Side-chain swaps in a minibinder against acyl carrier protein

The site on acyl carrier protein posed a problem of mixed chemistry. Hydrophobic side chains lay along a helix among acidic ones, with a proline and basic residues nearby, so a partner had to cover nonpolar surface while accommodating the charges around it. All structures and outcomes here were computed rather than measured, so every effect on binding is a prediction.

The target sequence was: MSDTLSRDVIDAFVTDTLVAFGIERGRITVESSFDELGVDSLDVVELSQALQKELGVPVRPKDFDENQTVGQVLEYVYRAAGLR

The starting 93-residue minibinder was: SPPSISVEEAAQIFRDFIERVKDDPDYQKFLAKFKELGPQSAEEFLAYLRQFRAENGLNDFLRGLFDVFKELGDPGFSLTEIANILLNVLLAQ

Each candidate was made from the running best, initially the starting design, and compared with it. Swaps always refer to the binder, and target residues are identified as such.

The first candidate combined L58A and F66K. Loop residue L58 had rested against target D40, and F66 in helix 4 against target D40, S41 and L42. Under this variant, interaction was predicted to be strongly disfavored. No reliable bound arrangement emerged. Removing so much hydrophobic surface probably undermined the interface, although neither swap could be blamed alone.

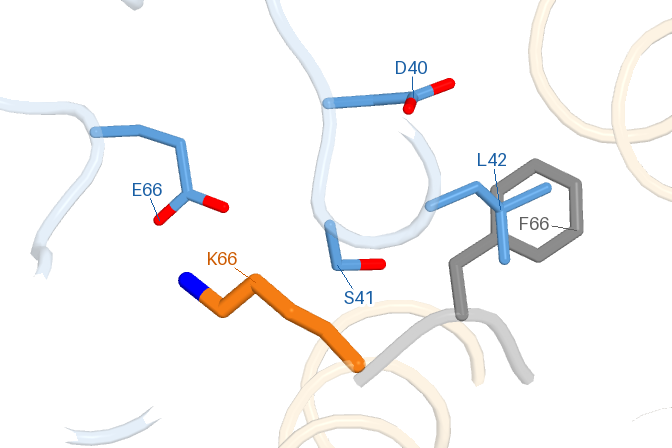
F66K is shown near target D40, S41, L42 and E66, with the old side chain gray, the new one orange and target residues blue. These views use one predicted model apiece and draw its polar contacts as dashes; some don't hold up in repeat predictions, and the text doesn't count them.

L79F enlarged a helix 5 residue that touched target V45 and hydrogen-bonded through its backbone to target Q49. Introducing it was predicted to lower binding. The phenylalanine kept those contacts and also lay against target L42, E46 and Q49, while binder R53 lost its hydrogen bond to the backbone of target G38. The ring may have gained its wider coverage by disturbing the overall fit.

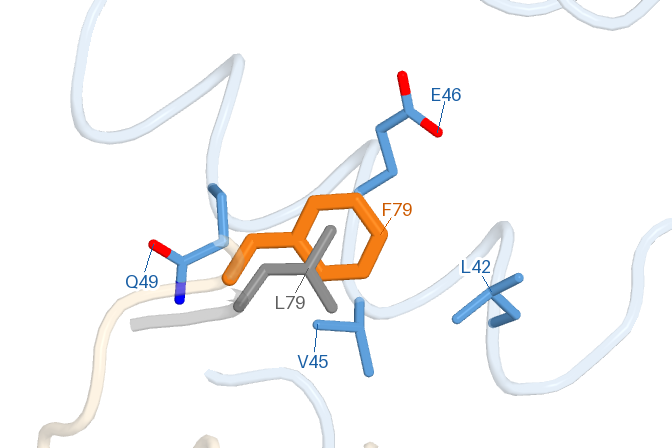
L79F is shown with target L42, V45, E46 and Q49.

F66L replaced the ring lying over target D40, S41 and L42 with a smaller aliphatic group. Its computed effect on binding was detrimental. Leucine no longer reached target S41, and the bond from binder R53 to target G38 disappeared, although binder L79 picked up target L42. The broad, flat ring apparently covered this stretch better.

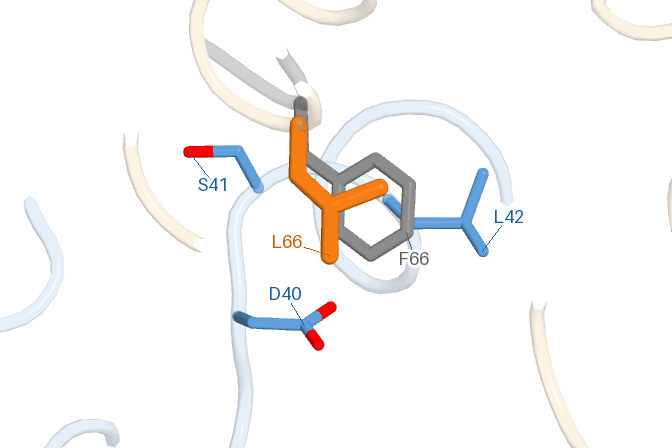
F66L appears beside target D40, S41 and L42.

K70R was paired with L79F. In helix 4, K70 had touched target S41 and P61, hydrogen-bonded to the backbone of target F64 and formed a salt bridge with target E66; L79 had met target V45 and Q49. This variant lost predicted affinity. Arginine added target V45 and a bond to the backbone of target P61, and phenylalanine added target L42 and E46. Since L79F had been unfavorable alone, the loss could not be assigned to arginine.

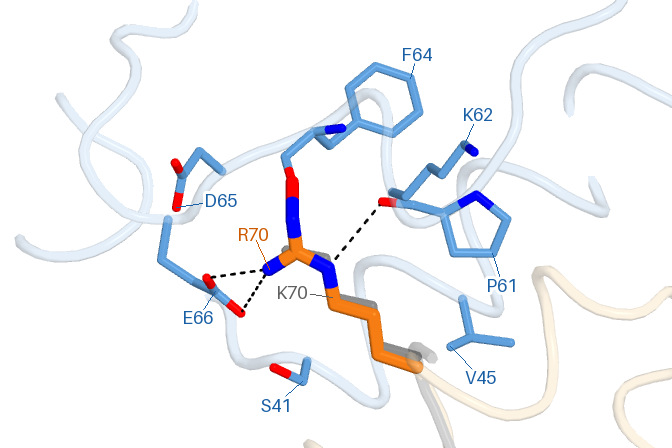
K70R is drawn among target residues including S41, V45, P61, F64 and E66.

K70D reversed the charge of the lysine that reached target S41, P61, F64 and E66. Its effect on binding was evaluated, and the prediction was strongly unfavorable. The binder could not be placed with confidence. Aspartate probably lacked the length to span this surface, and it could neither donate the lysine's hydrogen bond nor pair with target E66.

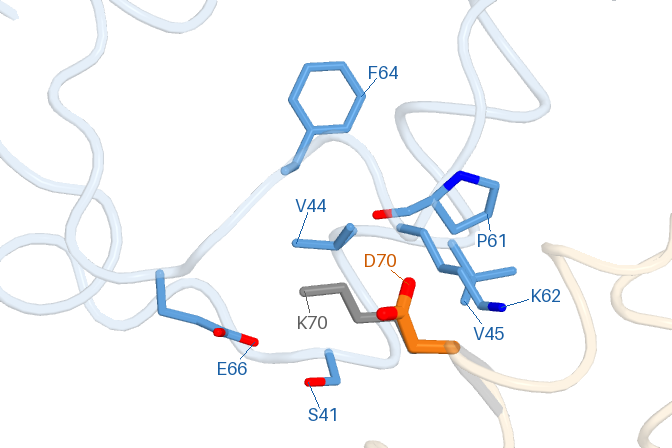
The K70D variant is laid onto the earlier design's pose, near target S41, P61, F64 and E66.

F66Y and L79S put hydroxyl groups at the position covering target D40, S41 and L42 and at the one meeting target V45 and Q49. Under this variant, the modelled interaction was disfavored. Tyrosine lost target L42, while serine touched it and hydrogen-bonded to target E46. Binder L46 and G73 gained contacts, but binder R50 lost its salt bridge to target E46, and binder R53 exchanged target D40 and G38 for target D35. Such scattered changes suggested a shift to a less suitable seating.

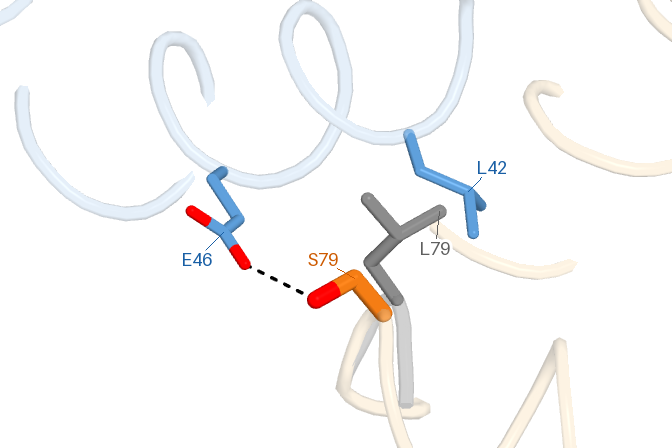
L79S is shown with target L42 and E46, with the old binder laid onto the new pose.

R50E and K70F replaced the helix 3 arginine paired with target E46 and the lysine reaching target S41, P61, F64 and E66. Introducing both was expected to lower binding. Glutamate found no lasting partner, phenylalanine settled against target S41, V44, V45, P61 and K62, and binder F66 lost target S41. The added nonpolar contact seemingly did not repay the lost charge pairs.

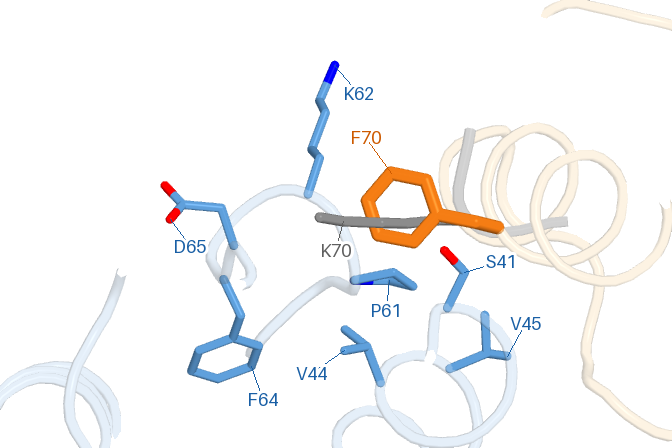
K70F is shown with target residues including S41, V44, V45, P61 and K62.

L79D put an acid in place of the leucine beside target V45 and Q49. Its predicted effect on binding was roughly neutral, and it was not carried forward. Aspartate touched target Q49 but sat near the like charge of target E46, and binder F77 lost its backbone hydrogen bond to target Q49. The contacts did not explain this tolerance, which suggested that the leucine side chain was dispensable.

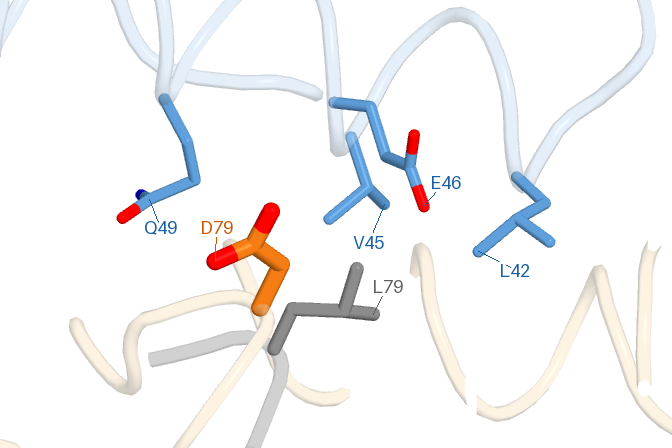
L79D appears with target L42, V45, E46 and Q49.

K70M and G73W changed the lysine spanning target S41, P61, F64 and E66 and a helix 4 glycine that only grazed target Q49 and P61. This variant lost much of its predicted affinity. Methionine lay against target S41, V44, V45, P61 and K62, and tryptophan against target V45, S48, Q49, Q52 and P61, but binder R53, F77 and L79 all lost contacts. Crowding by the indole, loss of the lysine's charge, or both may have been responsible.

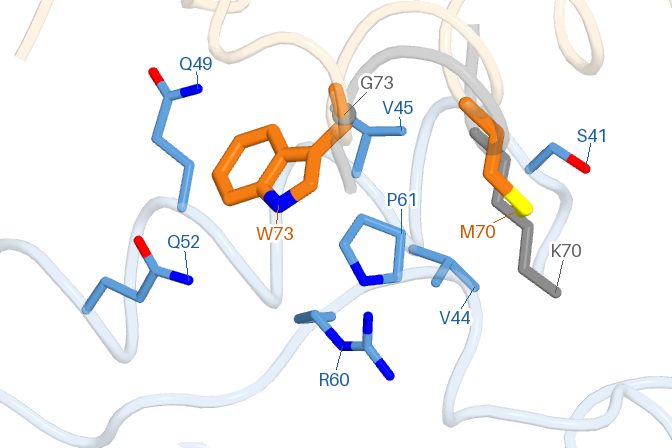
K70M and G73W are drawn with target residues including S41, V45, Q49, Q52 and P61.

K70D was next combined with E71W. The lysine had reached target S41, P61, F64 and E66, whereas its neighbor E71 had no persistent target contact. On evaluation, the computed call on binding was strongly unfavorable. No dependable complex was obtained, as with K70D alone, so the aspartate was probably sufficient to explain the loss.

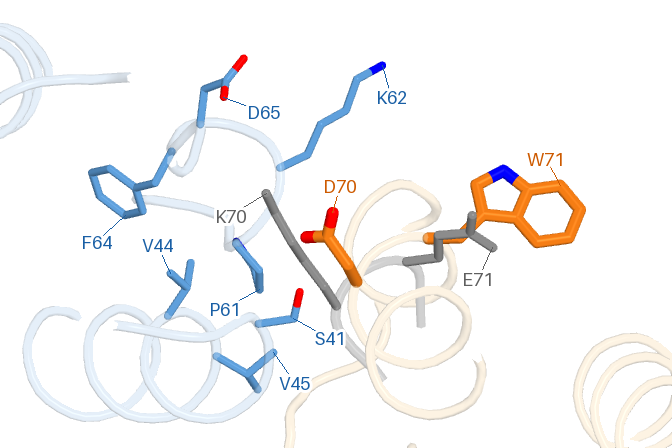
K70D and E71W are shown near target S41, V45, P61, K62 and F64.

F69D and L79I altered a helix 4 ring resting on target L42 and the leucine at target V45 and Q49. Under this variant, interaction was predicted to be heavily disfavored. The binder's placement became uncertain. A carboxylate facing a hydrophobic leucine seemed the likelier cause, though the swaps were not separated.

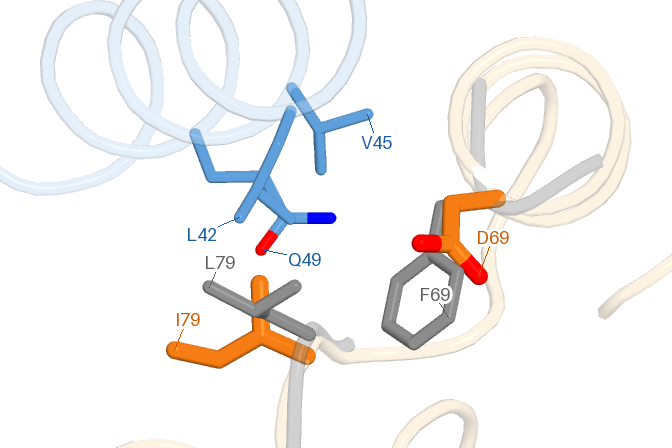
The variant with L79I and F69D is laid onto the earlier design's pose, beside target L42, V45 and Q49.

F66I and L79T placed beta-branched side chains where phenylalanine had covered target D40, S41 and L42 and leucine had met target V45 and Q49. Introducing them sharply lowered predicted binding. No convincing bound geometry remained. Loss of the ring was a plausible cause, given F66L, and beta branching may also have strained the helices.

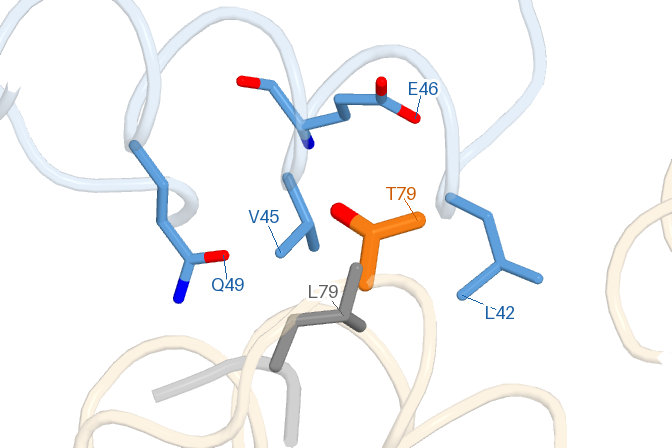
L79T is drawn with target L42, V45, E46 and Q49.

G73A added a methyl group to the glycine that lightly brushed target Q49 and P61. Its modelled effect on binding was favorable, and this candidate replaced the starting design as the running best. Alanine nestled against target V45 and P61. It probably filled a small hydrophobic gap, and may also have steadied helix 4, since alanine suits a helix better than glycine does.

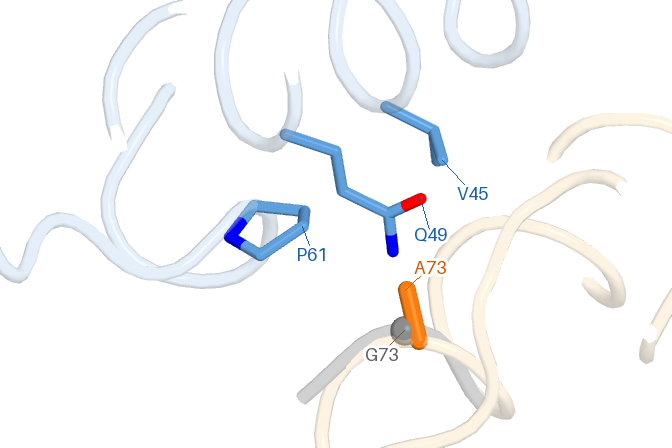
G73A is shown with target V45, Q49 and P61.

On the G73A background, L49M changed a helix 3 residue without steady target contact, and S78L a loop residue that skimmed target Q49. This variant gained predicted affinity and became the running best. Methionine only grazed target L42, and leucine target Q49, but binder R50 gained contact with target L42 and a salt bridge to target D43. The benefit may have been indirect and could not be credited to either swap alone.

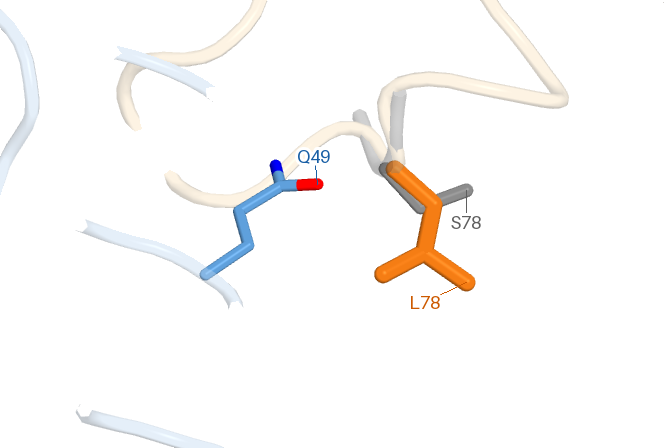
S78L appears beside target Q49.

Q40E and P75E added acids in a loop and in helix 4, at positions lacking sustained target contact. The pair was evaluated for binding, and the prediction was favorable, so both joined the running best. Neither glutamate engaged the target steadily. Binder D74 gained contact with target P61 and a hydrogen bond to the backbone of target K62, while binder R50 lost its recent gains and binder R53 its bond to target G38. These exchanges did not clearly explain the result, although removing proline may have let the adjacent D74 settle differently.

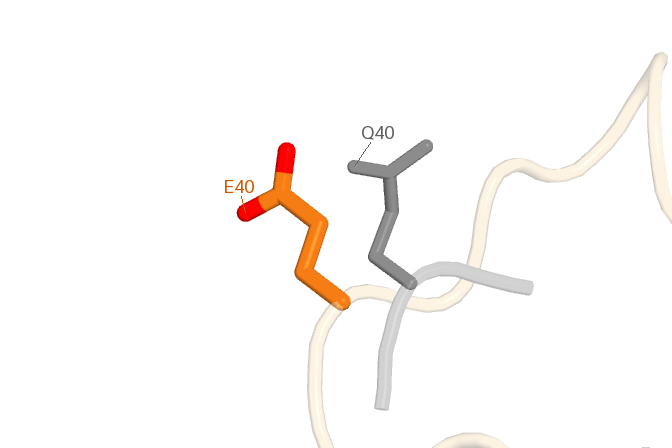
Q40E is shown with no target residue close enough to be drawn.

D74E lengthened the helix 4 acid that now touched target P61 and K62 and bonded to the latter's backbone. Under this variant, interaction was expected to be disfavored. Glutamate kept the same contacts, while binder R50 regained target L42 and binder R53 regained target G38. The contacts did not account for the loss; the longer side chain may have been costlier to hold in place.

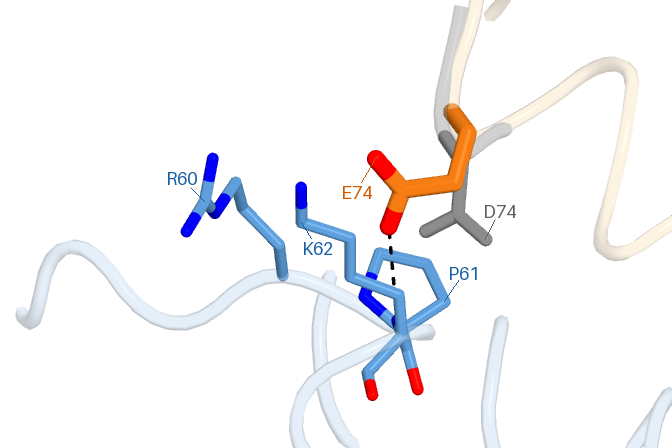
D74E is drawn with target R60, P61 and K62.

K70M was paired with L79V. In the running best, K70 lay against target S41, V45 and P61, and L79 touched target V45 and E46 while bonding to target Q49. Introducing the pair was predicted to lower binding greatly. Both positions kept their contacts and methionine added target V44; binder R50 and R53 regained polar contacts, while binder D74 lost target P61. These changes hardly explained so large a drop. Lysine's charge may have mattered even without a steady salt bridge, though valine could also have contributed.

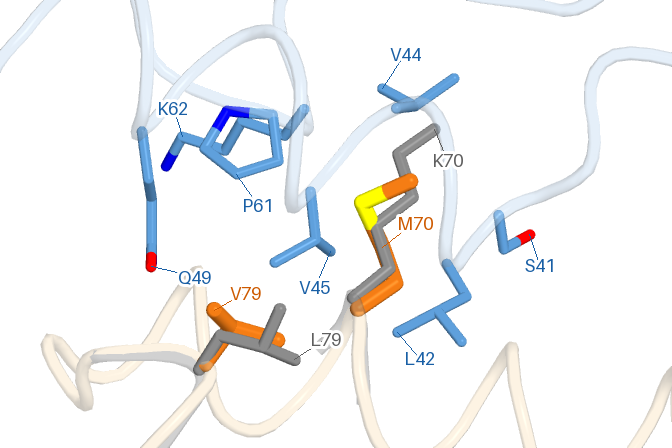
K70M and L79V are shown among target residues including S41, V44, V45, Q49 and P61.

R53V and F77L replaced the helix 3 arginine bridging target D40 and D43 and a loop residue whose backbone bonded to target Q49. Their computed effect on binding was detrimental. Valine scarcely reached target D40, whereas leucine preserved the backbone bond. The lost salt bridges were the likelier cause, even though binder R50 took up target D43.

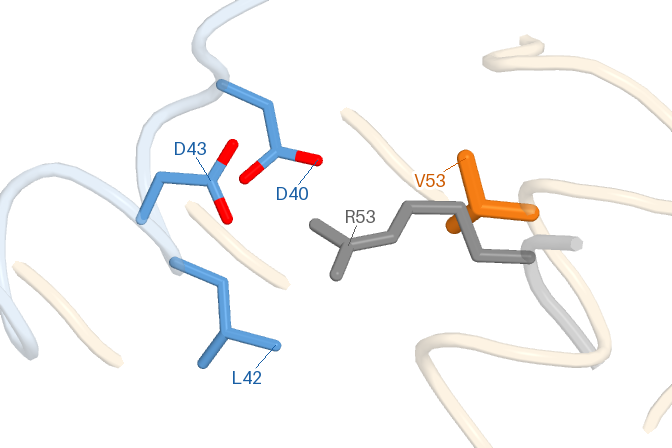
R53V appears with target D40, L42 and D43.

K70D and D74F changed the lysine lying along target S41, V45 and P61 and the aspartate at target P61 and K62. This variant lost a great deal of predicted affinity. The new aspartate only brushed target V45, P61 and K62, and phenylalanine touched target K62 without the hydrogen bond, although binder R50 regained target L42 and D43. The result agreed with the earlier inference that aspartate suited binder position 70 poorly.

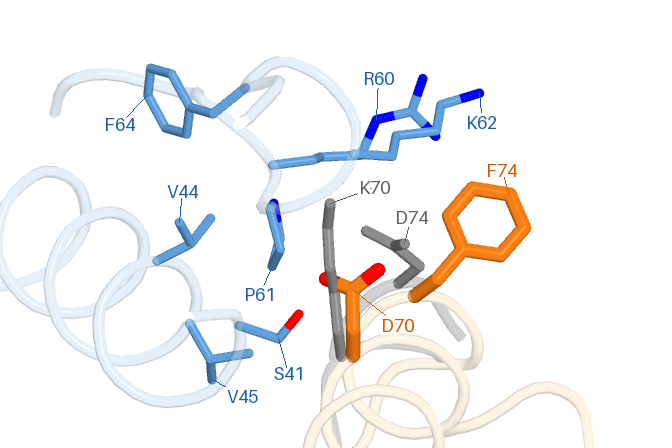
K70D and D74F are drawn with target residues including S41, V45, R60, P61 and K62.

The best design overall carried Q40E, L49M, G73A, P75E and S78L. It had a confidently modelled interface and was predicted to bind far better than the starting design.

Its sequence was: SPPSISVEEAAQIFRDFIERVKDDPDYQKFLAKFKELGPESAEEFLAYMRQFRAENGLNDFLRGLFDVFKELADEGFLLTEIANILLNVLLAQ

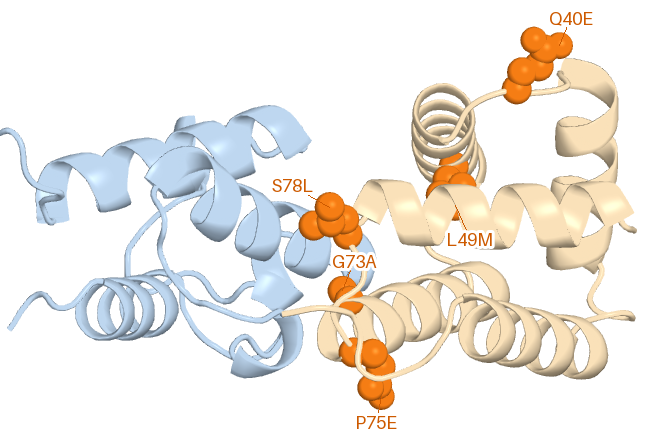
The whole final complex is shown with the target pale blue, the binder pale orange and the side chains that differ from the start as orange spheres.

The predictions favored an interface built around binder helix 4. Binder F66 and F69, flanked by L58, supplied hydrophobic cover for target D40, S41 and L42, and binder D67 hydrogen-bonded to target S41. Lysine was preferred at binder position 70, lying along target S41, V45 and P61, with a small alanine at 73 against target V45 and a short aspartate at 74 beside target P61 and K62. From helix 3, binder R50 and R53 offered positive charge to target E46, D40 and D43. Binder positions 77 and 79 held target Q49 through their backbones, and 79 tolerated aspartate but not phenylalanine.

The predictions argued against shrinking the ring at binder position 66, placing an acid at 70 or lengthening the acid at 74. Paired swaps also suggested avoiding charge at 66 or 69, methionine at 70, a bulky group at 73 and removal of either arginine. A wider spread of contacts often accompanied weaker predicted binding, whereas the favored changes left the central side chains intact, filled a small gap and adjusted residues at or beyond the edge of the interface.